# Designing a nanobody against a CdiI immunity protein

The target is a CdiI immunity protein domain-containing protein from Gammaproteobacteria.

Target sequence: MKDFINIHDYIISSEIVGDWDGQEEEVTDRINSMIHQAYNMFPEDVSTESAEKLFDELWAAVAGQEFVIEAEYDELESWLDTFVRQKLDEIEYD

Starting nanobody, numbered sequentially: QVQLQESGGGLVQAGGSLRLSCAASGSISNVRFMGWYRQAPGKEREFVAAIFRDGSTLYADSVKGRFTISRDNAKNTVYLQMNSLKPEDTAVYYCAVLVRDPGVYMYWGQGTQVTVSS

The two are predicted to dock like this:
């Protein structure tokens, strides 16, 4: 259930995003914004296993990718909305 | 803290195959995924493939059908079988591991060069 998901377990720090030529804090803020958006899109009955898998796949898709910093916030929001909807369609709810 | 050791890179002709290996050691009790990224000179680092804790996999469109990621859980080692290699696959290939403990941490290998000649 969504209430058992502690979003602080998925929030990252700038120390772990890699080398972004001094943009590490902004990349961190953008990734964390995407984490919050994804969490807000979960249905209330999403399993923790499904939610954690979606977060893992999101991180795999965005790690080291310059579109994270180059896109406008509304472009990132739209990309993420599509990403999350596709992943939720693939996952059976518990 | 996690240490990653990559191996298996080299020079190969187009149409050839290579198999990359990456062994993980250290604090690896909660690995969420292991994967491969690559970076060619003058280009952005790009995602190649990942294998997740549940055994499911994810591939970049550019490598789907040619590359296969697999894992040996007993050795904490991930493999990338690269078939039908093209000159555009030439890059430094980086192993990566995402762990949760309790925050999210991403660890990167030093990279291994793959060069595909025409």
């Amino acid at each position: 259930m969504k209430d058992f998901i502690n979003i602080h377990d998925y929030i990252i720090s700038s120390e772990i995003v890699g080398d972004w030529d001094g943009q590490e804090e902004e990349v961190t803020d953008r990734i964390n914004s995407m984490i919050h958006q994804a969490y807000n899109m979960f249905p209330e009955d999403v399993s923790t296993e499904s939610a954690e898998k979606l977060f893992d796949e999101l991180w795999a898709a965005v790690a080291g990718q310059e579109f994270v910093i180059e896109a406008e916030y509304d472009e990132l929001e739209s990309w993420l909305d599509t990403f999350v909807r596709q992943k939720l369609d693939e996952i059976e709810y518990d | 803290q996690v240490q990653l050791q990559e191996s298996g890179g080299g020079l190969v002709q187009a149409g050839g195959s290579l198999r990359l290996s990456c062994a993980a050691s250290g604090s690896i009790s909660n690995v969420r995924f292991m994967g491969w990224y690559r970076q060619a000179p003058g280009k952005e680092r790009e995602f190649v493939a990942a294998i997740f804790r549940d055994g499911s996999t994810l591939y970049a469109d550019s490598v789907k059908g040619r590359f296969t990621i697999s894992r040996d859980n007993a050795k904490n080692t991930v493999y990338l079988q690269m078939n039908s290699l093209k000159p555009e696959d030439t890059a430094v290939y980086y192993c990566a591991v995402l762990v949760r403990d309790p925050g999210v941490y991403m660890y990167w290998g030093q990279g291994t060069q793959v060069t595909v000649s025409s």

Nothing here is measured: all structures and effects on binding are computed.

## Design 1

How does the starting nanobody, our baseline, respond to F33L+S56P?

Prediction: It underperforms badly in silico, with no reliable bound structure. In the baseline, CDR1's F33 lies against target D56, W59 and A60, and CDR2's S56 hydrogen-bonds to target K53. Leucine offers less surface and proline has no hydroxyl, so either could be responsible.

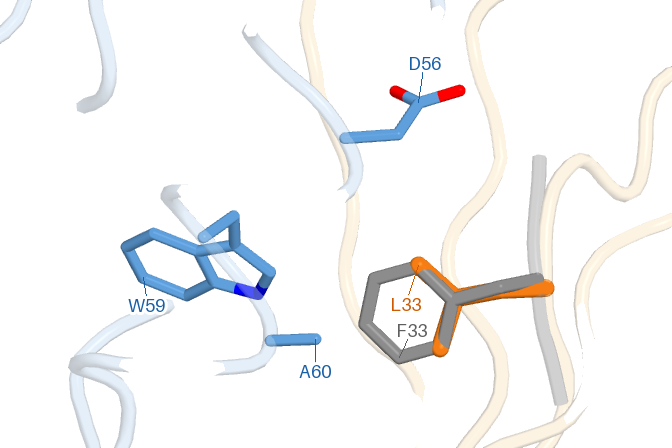
F33L beside target D56, W59 and A60, with the old side chain gray, the new orange and target residues blue. Throughout, dashed lines are the polar contacts of just the one model drawn; some don't hold up in repeat predictions, and the text doesn't count them.

## Design 2

What does R32N+D54W do?

Prediction: The effect is negative, and the binder's placement becomes uncertain. CDR1's R32 forms salt bridges with target E52 and D56, as CDR2's D54 does with target K53. Neutral replacements probably sacrifice this charge matching.

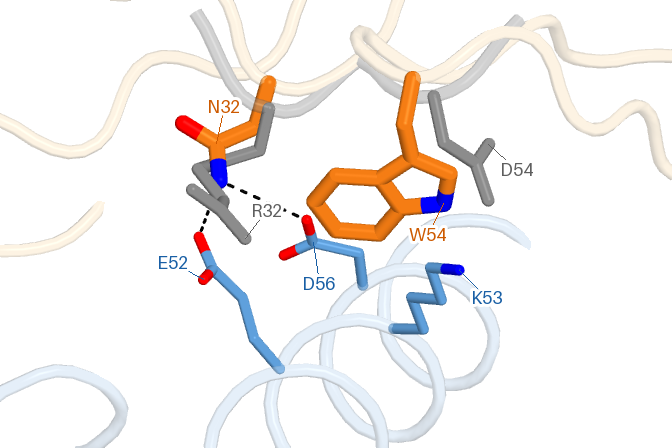
R32N+D54W with target E52, K53 and D56.

## Design 3

How does R32N+V104Y fare?

Prediction: Modelled binding is reduced. N32 hydrogen-bonds to target D56 but cannot replace arginine's salt bridges. In CDR3, V104 touches target Y10, I12 and I16, whereas Y104 touches Y10 and W59. The mutations' separate effects are unresolved.

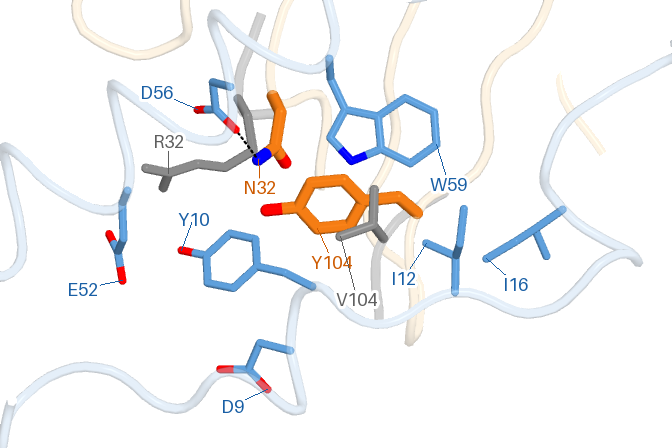
R32N+V104Y with target Y10, I12, I16, E52, D56 and W59.

## Design 4

What follows from F52M+L98I?

Prediction: The design underperforms in silico. CDR2's F52 covers target D56, E57 and A60; flexible methionine misses A60, and binder D54 and S56 lose their bonds to target K53. CDR3's I98 keeps leucine's contact with target W59, so suspicion leans toward the lost ring.

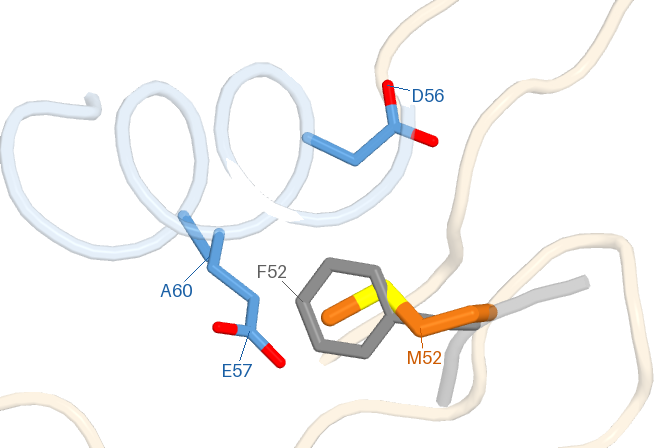
F52M with target D56, E57 and A60.

## Design 5

How does R32L+Y105Q compare with the baseline?

Prediction: Its effect is negative, and no dependable complex emerges. Leucine cannot pair with target E52 and D56, while glutamine removes the CDR3 ring that rests against target I16. Both losses may matter.

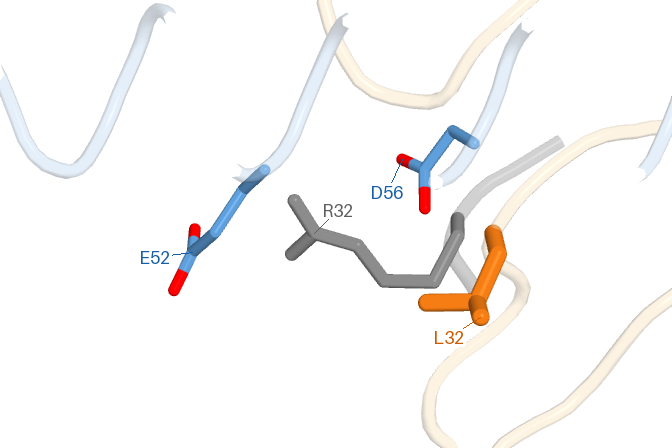
R32L with target E52 and D56.

## Design 6

What happens with R32K+R100V?

Prediction: Computed binding is reduced. K32 keeps the salt bridge to target D56 but not E52. CDR3's R100 pairs with target D9 and E52 and hydrogen-bonds to Y10, whereas valine makes no lasting contact. Losing both bridges to E52 plausibly contributes.

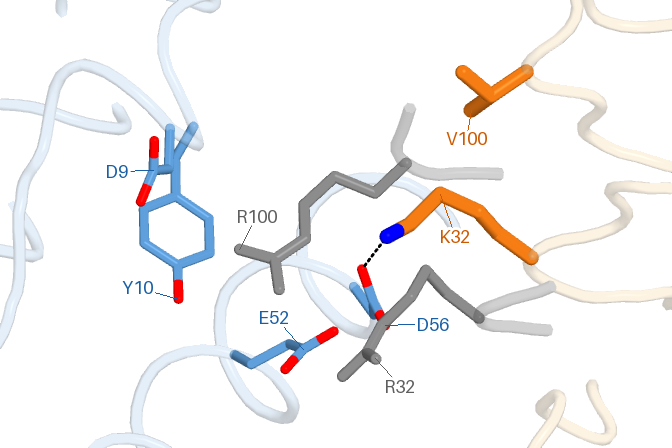
R32K+R100V with target D9, Y10, E52 and D56.

## Design 7

What is the effect of P102R+Y105P in CDR3?

Prediction: It is negative. P102 only grazes target D9, and arginine finds no steady partner. P105 gives up target I16, and binder V104 loses target Y10 and I12. Relocating a proline may reshape the loop.

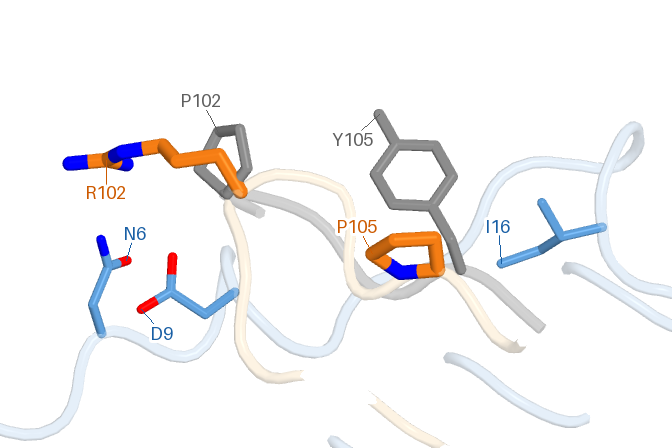
P102R+Y105P with target N6, D9 and I16.

## Design 8

How does D54G+V104L perform?

Prediction: It underperforms in silico. Glycine removes the salt bridge to target K53, and binder S56 loses its hydrogen bond there too. L104 keeps target Y10 but trades I12 and I16 for W59. Releasing K53 is a plausible cause, though not an isolated one.

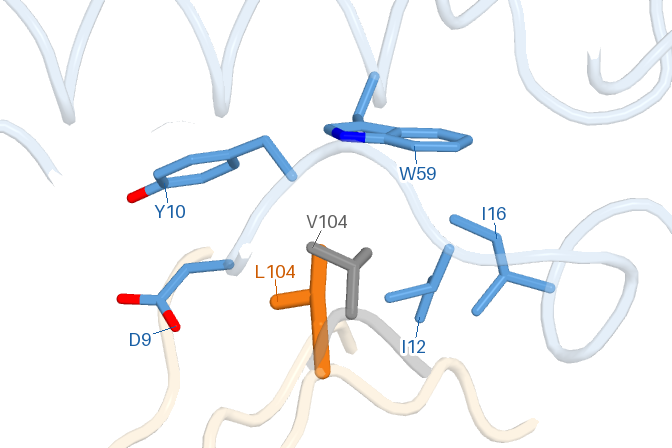
V104L with target Y10, I12, I16 and W59.

## Design 9

Where does L58F+L98Y leave binding?

Prediction: Modelled binding is reduced. CDR2's L58 hardly meets the target, while F58 reaches target A61; Y98 retains target W59. However, binder R100 loses its bonds to target Y10 and E52, and framework R45 its backbone bond to target Q65. The added bulk may shift the binder.

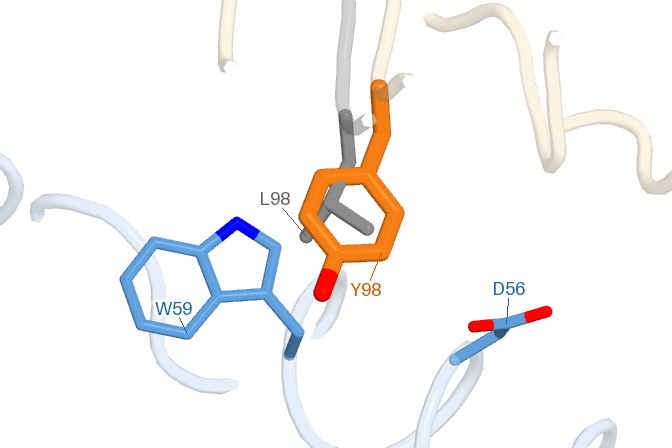
L98Y with target D56 and W59.

## Design 10

What does D54Y+R100N bring?

Prediction: The effect is negative. Y54 leaves target K53 to touch E49 and hydrogen-bond to E52. Short, neutral N100 merely brushes target D9. Binder R53 takes over from R32 in pairing with target E52, which apparently does not offset the lost bridges.

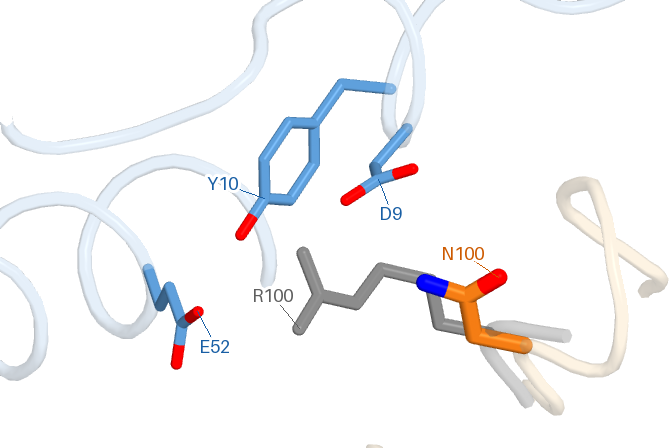
R100N with target D9, Y10 and E52.

## Design 11

How does F52S+Y105D fare?

Prediction: Computed binding is sharply reduced, with no trustworthy docked structure. The binder loses one ring over target D56, E57 and A60 and another against I16. Small polar groups probably cover these surfaces poorly, and this acidic target may repel aspartate.

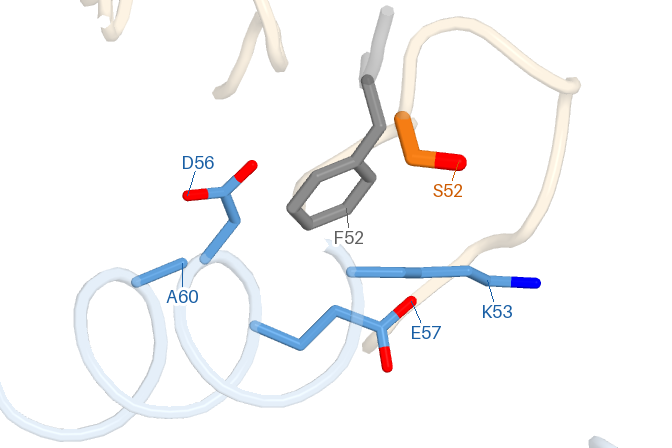
F52S with target K53, D56, E57 and A60.

## Design 12

What results from F52L+R100N?

Prediction: The pair underperforms in silico. L52 touches target K53 and E57 but misses D56 and A60. N100 again lacks arginine's bridges to target D9 and E52. Both packing and charge pairing suffer, so blame cannot be assigned.

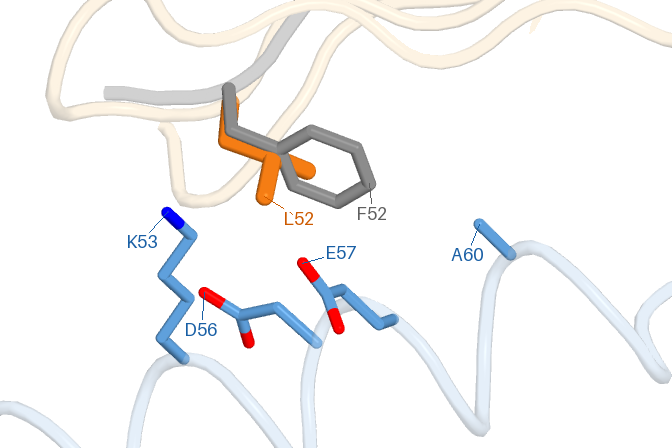
F52L with target K53, D56, E57 and A60.

## Design 13

What does F33P+V104L do?

Prediction: The effect is strongly negative, and the binding mode is unresolved. Design 8 still docks with L104, which points toward P33. Proline removes the ring against target W59 and A60 and may distort CDR1.

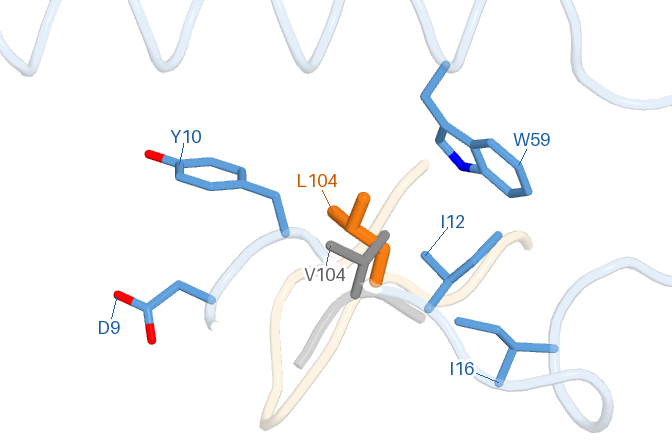
V104L with target Y10, I12, I16 and W59.

## Design 14

How does F52L+D54P compare?

Prediction: It underperforms severely in silico and cannot be placed reliably. Design 12 still docks with L52, so P54 is suspect: it cannot pair with target K53 and may strain the CDR2 turn.

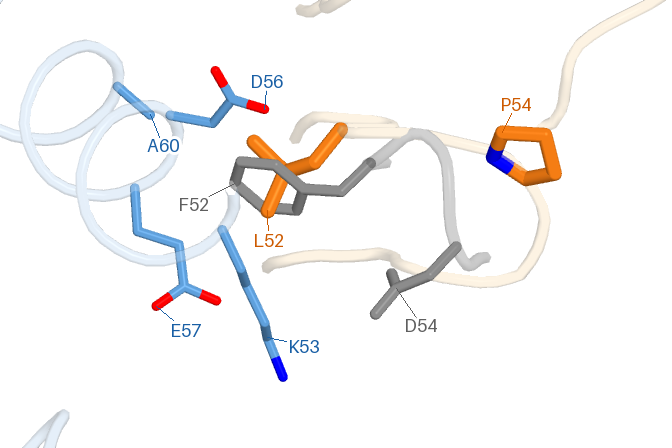
F52L+D54P with target K53, D56, E57 and A60.

## Design 15

What happens with L58D+V104Y?

Prediction: Modelled binding is improved, and this becomes the baseline. D58 makes no persistent contact. Y104 gives up target I16 but keeps Y10 and I12, adds W59 and hydrogen-bonds to D56, as suits a large ring with a polar tip. Tyrosine may drive the gain, with R32N masking it in design 3, but neither design isolates it.

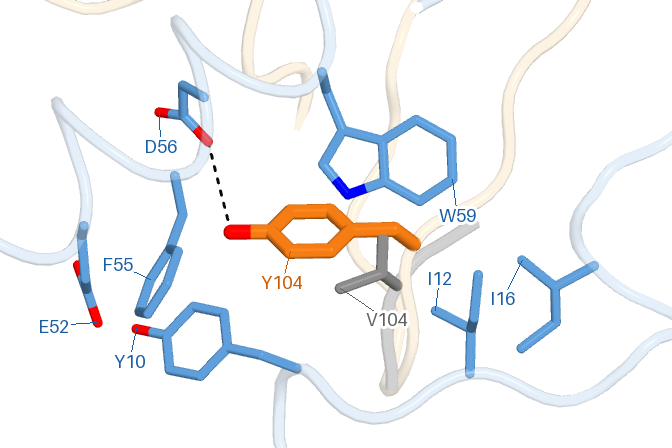
V104Y with target Y10, I12, I16, D56 and W59.

## Design 16

What does F33W+M106L do on top of L58D+V104Y?

Prediction: It outperforms the baseline in silico, and both mutations are kept. Baseline F33 touches target W59 and A60; the larger W33 also covers D56 and hydrogen-bonds to its backbone, which phenylalanine cannot do. In CDR3, M106 touches target A63, and L106 adds W59. Together they seem to outweigh binder R100's lost salt bridge to target D9.

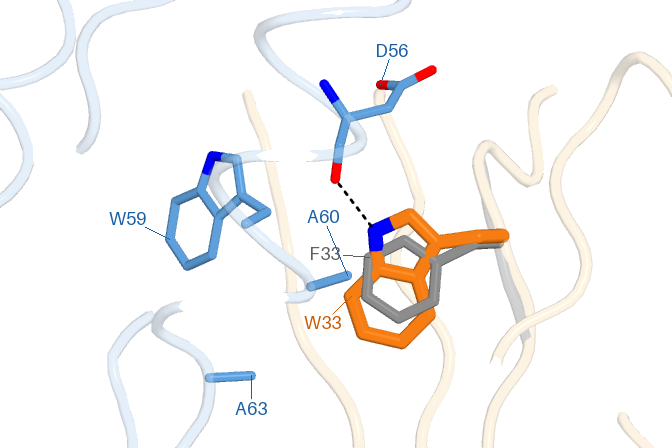
F33W with target D56, W59, A60 and A63.

## The final design

The best design is F33W+L58D+V104Y+M106L. Its predicted binding is greatly improved over the start, with moderate confidence in the modelled interface.

Final sequence: QVQLQESGGGLVQAGGSLRLSCAASGSISNVRWMGWYRQAPGKEREFVAAIFRDGSTDYADSVKGRFTISRDNAKNTVYLQMNSLKPEDTAVYYCAVLVRDPGYYLYWGQGTQVTVSS

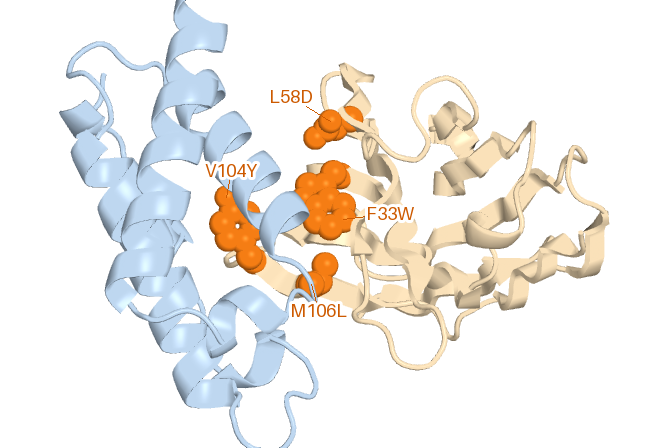
The final complex, with the target pale blue, the binder pale orange and the mutated side chains as orange spheres.

## What this target wants

The predictions favor large nonpolar surfaces against the target's helices. Binder W33, L98, Y104 and L106 surround target W59, while F52 covers target K53, D56, E57 and A60. Binder Y104 also meets target Y10 and I12, and Y105 covers I16. From the framework, Y37 and W108 touch target A63, and Y37 and R45 hydrogen-bond at target A60 and Q65.

They also favor matched charges: binder R32 for target E52 and D56, R100 for E52, and D54, supported by S56, for K53.

Designs that neutralize these charges, shrink the rings at binder positions 33, 52 or 105, or add prolines to the contact loops all underperform in silico. Because every mutation comes paired with another, these preferences remain inferences.